# Mutating a minibinder against a cyanobacterial phosphatase

The target is a phosphatase from Cyanobacteriota, or possibly one domain of it: MENIIKIDDRLSVQGQLTPEQVQQLADTEFKSVLNLRSANEDGFLETEQQLVETAGLTYLHTPLTPASLDVDRIEQIVRELDRLDKPTLIHCKSGMRAAFIALLYDADRQKMTVDRVLETGKQLGFDFAANPQFKQAIESYLS

The starting design is a helical minibinder of 65 residues: MTPRERFQEFVRWAQAEFRRAARTGDKSRLVREFPERMGRAALSERYQREGEELLAVMLARLARN

Here is the predicted structure of the unmutated complex.
């Protein structure tokens, strides 16, 4: 699995998986997949739930739109992520929303500051500081 | 019923049949009924491609058991 970015021992993130990549998860230690894409996004994989379950993993679908990153929705997603068996692969289209959720999940547990979250994201290849919607959402969620 | 809702109903049927075939070792109903059901439910080239990919994955998984 070539495009997975490991956040920690429990969470990894990626962009949209192909059906073949989903089946390759059966040969990994992942227990669950969390899909953040809205069903109306171009390239949404309509069969993904069935493919994930066919590979023997648990599937959860919690849409998060990049245009509306409100605190209540983030809190709901974080609570549902907490209930999934780990390791969890979180994905969206490009991986940025997935990294956003994974880092905020860790930030709750480690009491990370906004600056630490932005810095960690950048080290992983996600420049949240340069994206006002994600930066503002991080600030709001951690305030 | 929208085209998406029709396709989703078909994929749910396919998953239930996959689970039954995995439990029983008998994939004959899945294989026999899939093309007819997909023909009714997958009204676009995109949905047809996704359905074909799903069946291929399901059959590959059943063959490993």

Every complex here is modeled, and every binding outcome is predicted rather than measured.

The binder lays its first and third helices against a target loop (F44 to E46) and the helix that follows. On binder helix 1, R4 forms a salt bridge with target E46, and Q8 hydrogen bonds to the same glutamate. F7 rests on target E46 and T47, V11 and Q15 meet target Q50, and Q15 and F18 reach target T54. R19 pairs with target E53.

On binder helix 3, R46, Y47 and E50 gather around the target loop. L54 lies across target T47, Q50 and L51, while V57 touches target Q23 and L51. Binder E53 meets target P19, and R61 meets target T54. Each step mutates the baseline, meaning the best binder design so far.

Step 1. Consider Q15->L with E33->Q, a pair predicted to worsen binding greatly. Binder Q15 sits against target Q50 and hydrogen bonds to target T54, a bond that a leucine side chain cannot make. Binder E33, on helix 2, has no lasting contact with the target. The variant cannot be placed reliably, so neither mutation can be singled out. The starting design remains the baseline.

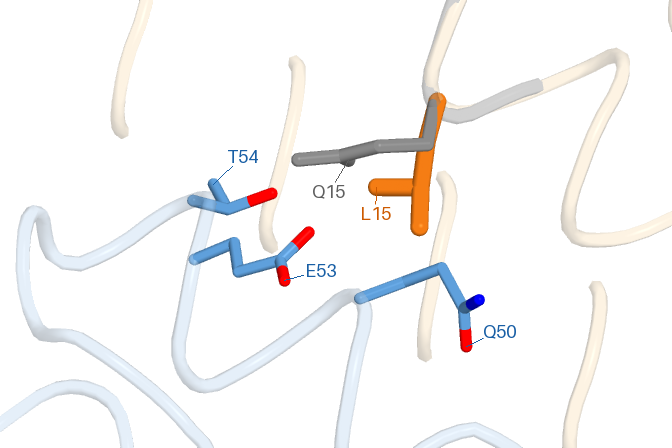
Q15->L overlaid on the earlier pose near target Q50, E53 and T54, with the old side chain gray, the new one orange and target residues blue. These views use one predicted model apiece and draw its polar contacts as dashes; the discussion ignores those that don't recur across predictions.

Step 2. The predicted outcome of F7->W, E53->P and L54->K for engagement of the target is a large loss. No dependable pose emerges, but chemistry suggests possible causes. Tryptophan may crowd target E46 and T47, proline tends to break a helix, and lysine puts a charge where leucine covers target T47, Q50 and L51. All three are dropped.

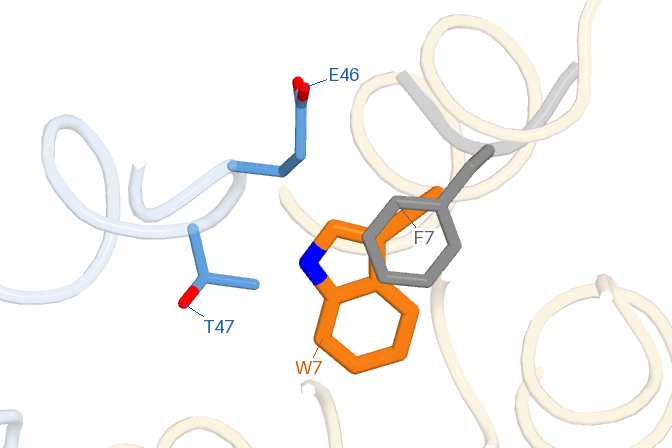
F7->W overlaid on the earlier pose, beside target E46 and T47.

Step 3. Basically, combining R4->I, R46->K and L54->Y pushes predicted binding sharply downward. Both binder arginines form salt bridges with target E46 in the baseline. Isoleucine gives up that charge, while lysine keeps it with less reach. Tyrosine may also be too bulky for the leucine's seat, though the variant's placement is too uncertain to tell. The baseline stands.

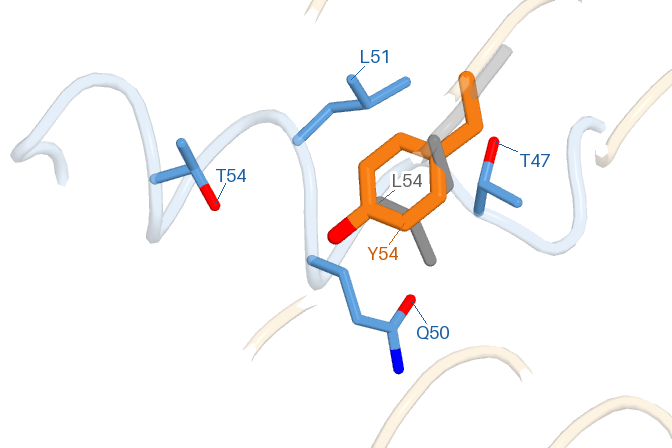
L54->Y with target T47, Q50, L51 and T54.

Step 4. One would expect the variant with F7->T, R46->K and R61->F to bind far more weakly than the baseline. It finds no convincing position on the target and is set aside. Threonine offers much less surface than phenylalanine to target E46 and T47, and phenylalanine cannot replace the hydrogen bond from binder R61 to the backbone of target T54. Either could contribute.

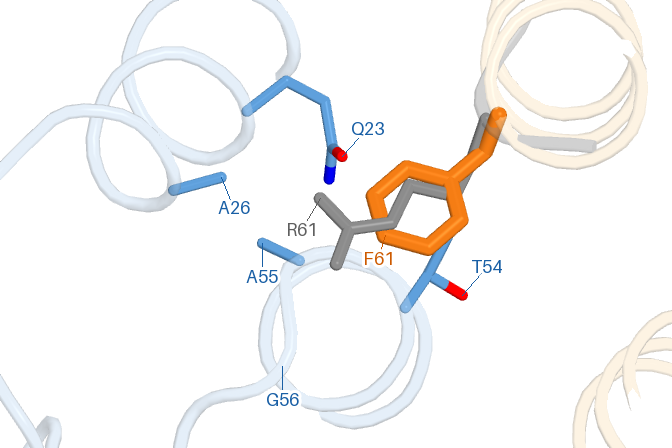
R61->F overlaid on the earlier pose, near target Q23, A26, T54, A55 and G56.

Step 5. Consider Q15->V, V57->F and R61->L, which together worsen modeled binding severely. Binder Q15 and R61 both hydrogen bond to target T54, and neither new side chain can. Phenylalanine adds bulk beside target Q23 and L51. Without a trustworthy pose, the importance of each change stays open, and none is kept.

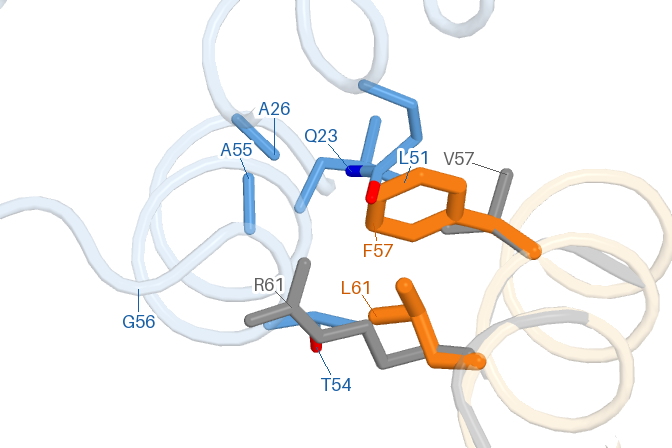
V57->F and R61->L overlaid on the earlier pose, near target Q23, L51 and T54.

Step 6. The computed outcome of Q15->L with R46->K is an improvement in binding. Binder L15 gives up the hydrogen bond to target T54 but lies against both Q50 and E53 of the target, plausibly along their hydrocarbon stems. Binder K46 keeps the hydrogen bond to the backbone of target F44 and loses the salt bridge to target E46. Both mutations appear in earlier losing combinations, so their company evidently matters, although the contacts do not explain the contrast with step 1. This pair becomes the baseline.

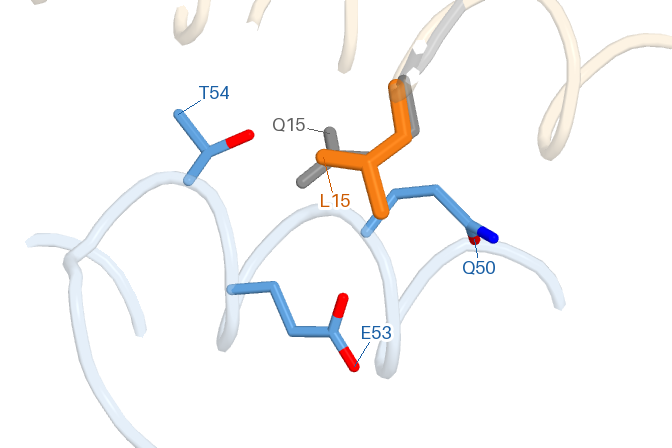
Q15->L with target Q50, E53 and T54.

Step 7. Basically, the set E9->D, V11->L and F18->Y pushes predicted binding strongly upward. Where binder V11 reaches only target Q50, the longer leucine spans target E46, T47 and Q50. Binder Y18 rests on target T54 as the phenylalanine does, and binder M58 now joins it there. Binder position 9 makes no steady contact before or after. Fuller packing around L11 is an attractive explanation, but that mutation is not tested alone. All three enter the baseline.

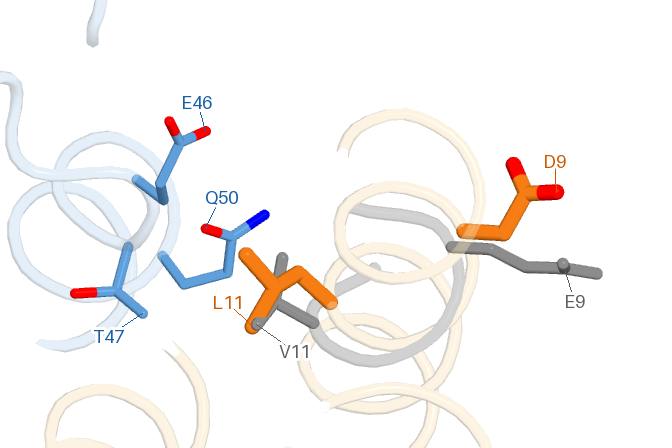
V11->L and E9->D, shown with target E46, T47 and Q50.

Step 8. One would expect the variant with R6->A and Y18->F to bind about as tightly as the baseline. Binder position 6 stays out of the interface, and either ring at position 18 leans on target T54, although binder M58 loses its contact there. The tyrosine hydroxyl and the M58 contact therefore both seem dispensable. The baseline keeps R6 and Y18.

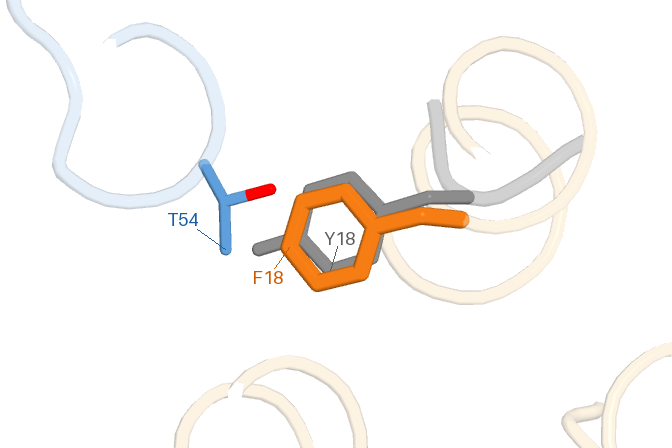
Y18->F beside target T54.

Step 9. Consider R4->S, Y47->Q and V57->F, which together leave predicted binding about where it is. Binder S4 hydrogen bonds to target E46 but lacks the arginine's salt bridge and its hold on target A39, and Q47 only grazes target E46. Binder Q8, L11 and K46 each lose a loop contact, and binder E50 comes close to the like charge of target E46. Meanwhile, F57 extends the valine's footprint to target T54 and A55, binder R61 bonds to the backbone of target A55, and binder R64 pairs with target D27. Gains at one end may offset losses at the other. The baseline is unchanged.

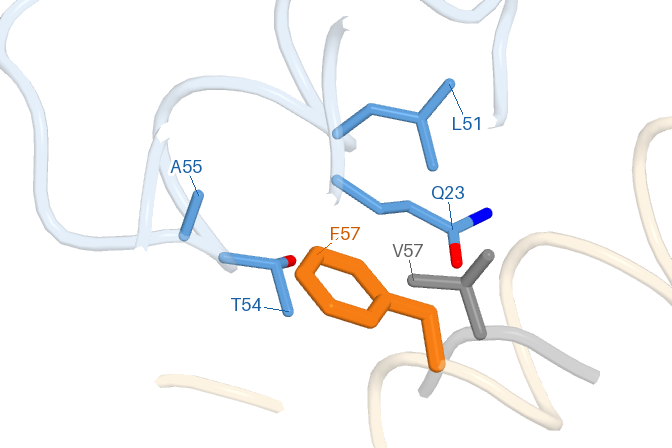
V57->F with target Q23, L51, T54 and A55.

Step 10. For engagement of the target, the predicted outcome of Q8->I with L15->H is a loss. Binder Q8 hydrogen bonds to both the backbone and side chain of target E46, whereas isoleucine hardly reaches it. H15 keeps the leucine's packing and adds a hydrogen bond to target E53, but binder R19 loses its salt bridge there and M58 leaves target T54. The new bond apparently does not repay these losses, and the pair is dropped.

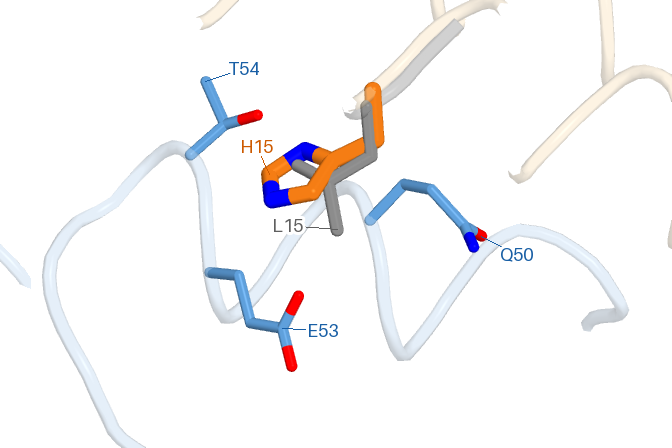
L15->H with target Q50, E53 and T54.

Step 11. Basically, Q8->D with Y18->E drives computed binding far downward. Aspartate replaces a hydrogen bond donor beside target E46, and glutamate replaces the ring on target T54, next to target E53. Repulsion from this acidic surface is a reasonable guess, though no reliable pose is available to support it. The baseline holds.

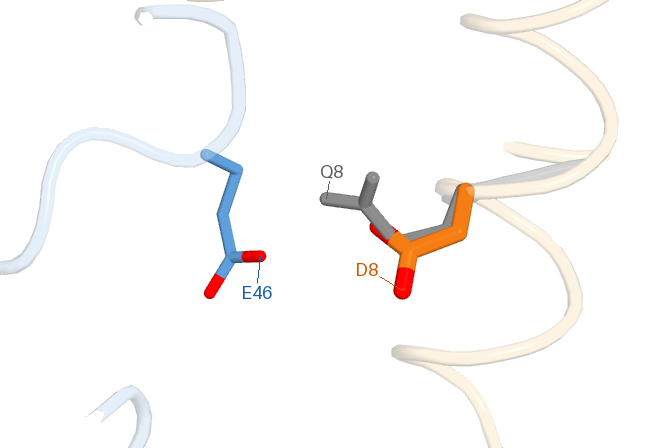
Q8->D overlaid on the earlier pose, beside target E46.

Step 12. One would expect the variant with L15->V and L54->V to bind much more weakly than the baseline. Binder V15 no longer reaches target E53, and V54 no longer reaches target Q50. Binder R19 loses its salt bridge, and Q8 and L11 each lose a contact with target E46. Helix 3 picks up contacts with target P19 and Q23, apparently too little to compensate. Valine, shorter and less suited to helices, probably fills this interface poorly, and both leucines stay.

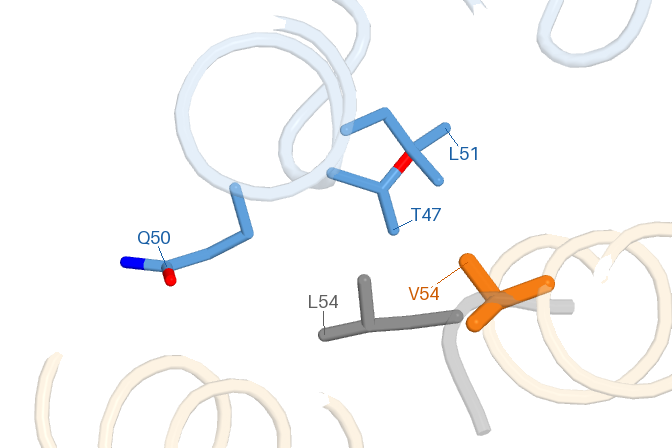
L54->V with target T47, Q50 and L51.

Step 13. Consider Q8->E, E50->H and V57->L, which are predicted to weaken binding greatly. The variant has no well-defined placement and is discarded. In the baseline, binder E50 lies against target L45 and hydrogen bonds to the backbone of target E46, a fit that histidine may not reproduce. Binder position 8 again brings an acid toward target E46. Size alone is a less likely problem for L57, since phenylalanine is accommodated there in step 9.

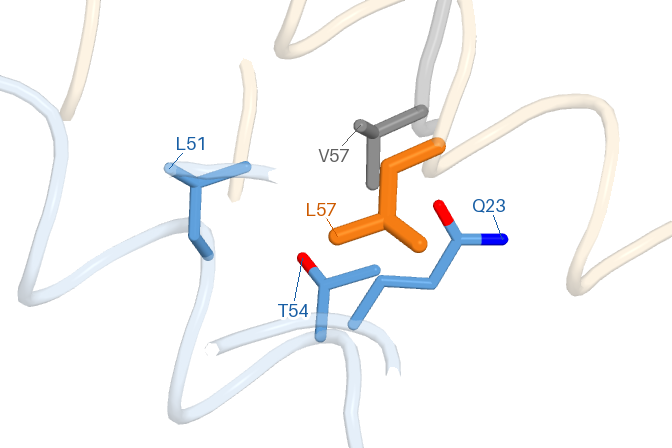
V57->L with target Q23, L51 and T54.

Step 14. The modeled outcome of R19->T, E53->Q and R64->F is a large loss of binding. Threonine at binder position 19 abandons the salt bridge to target E53. Binder position 53 only brushes target P19 in either form, and position 64 stays clear of the target. Elsewhere, binder E50 gains a bond to the backbone of target T47, and M58 slips off target T54. The missing salt bridge is the most visible suspect, though it is not isolated. The baseline remains.

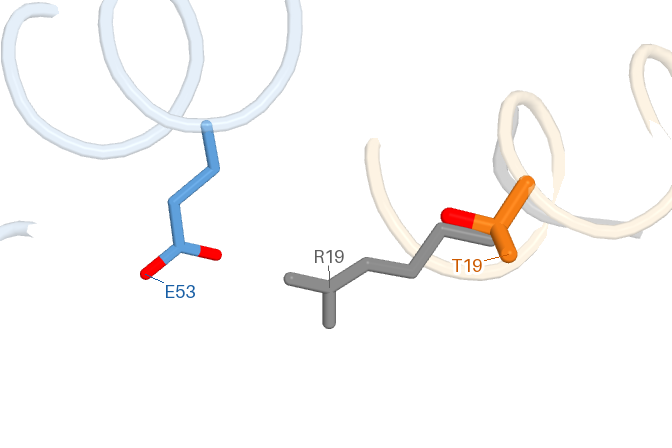
R19->T beside target E53.

Step 15. Basically, Y47->R with E52->L pushes predicted binding downward. Binder R47 keeps the tyrosine's packing against target E46 and adds a salt bridge, while position 52 makes no stable contact either way. However, binder R4 and L11 stop packing against target E46, and binder K46 loses its bond to target F44. The new charge pair may come at its neighbors' expense. Neither mutation is carried forward.

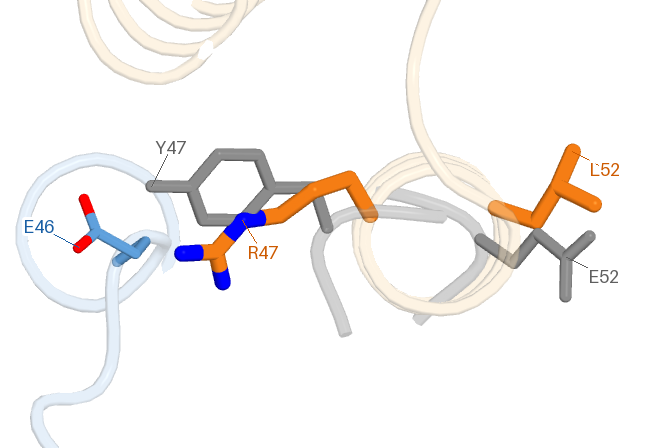
Y47->R and E52->L, shown with target E46.

Step 16. One would expect the variant with R4->E, R19->Q and L54->H to hold the target far more weakly than the baseline does. These mutations reverse the charge facing target E46, remove the charge facing target E53, and put a polar ring against target T47, Q50 and L51. Any of them could hurt, and no credible pose emerges to separate them. The variant is dropped.

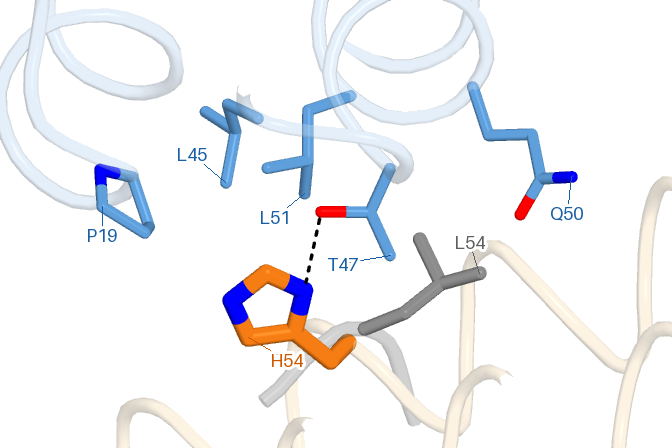
L54->H with target P19, L45, T47, Q50 and L51.

The best design overall comes from step 7 and carries E9->D, V11->L, Q15->L, F18->Y and R46->K. Its interface is modeled with confidence, and it is predicted to bind far better than the start.

Its sequence is: MTPRERFQDFLRWALAEYRRAARTGDKSRLVREFPERMGRAALSEKYQREGEELLAVMLARLARN

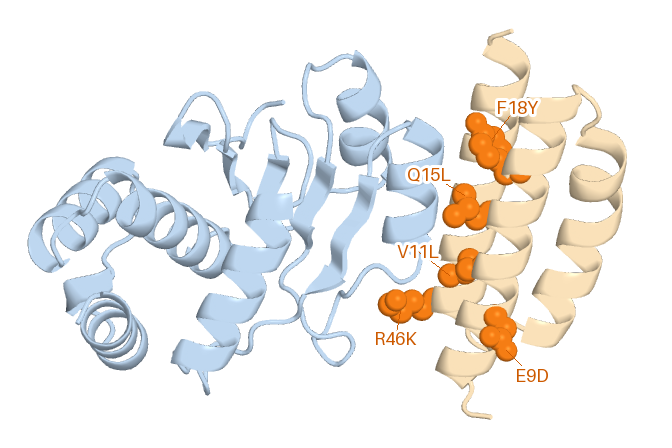
The whole final complex, with the target pale blue, the binder pale orange and side chains that differ from the start as orange spheres.

Against this target, the predictions favor a nonpolar center covering the target helix from T47 to T54. Leucines at binder positions 11, 15 and 54 supply it, flanked by F7 and either phenylalanine or tyrosine at 18. Binder position 57 suits valine and, in at least one combination, accepts phenylalanine.

Around that center, they favor partners for the target's glutamates: binder R4 and the neutral hydrogen bond donor Q8 for target E46, and binder R19 for target E53. Binder K46 and E50 hold the backbone of the target loop, with Y47 packed alongside. The changes to avoid, each seen only in combination, are acids at binder positions 4, 8 and 18, proline within helix 3, valine at 15, replacements for L54, and new polar contacts that displace existing ones.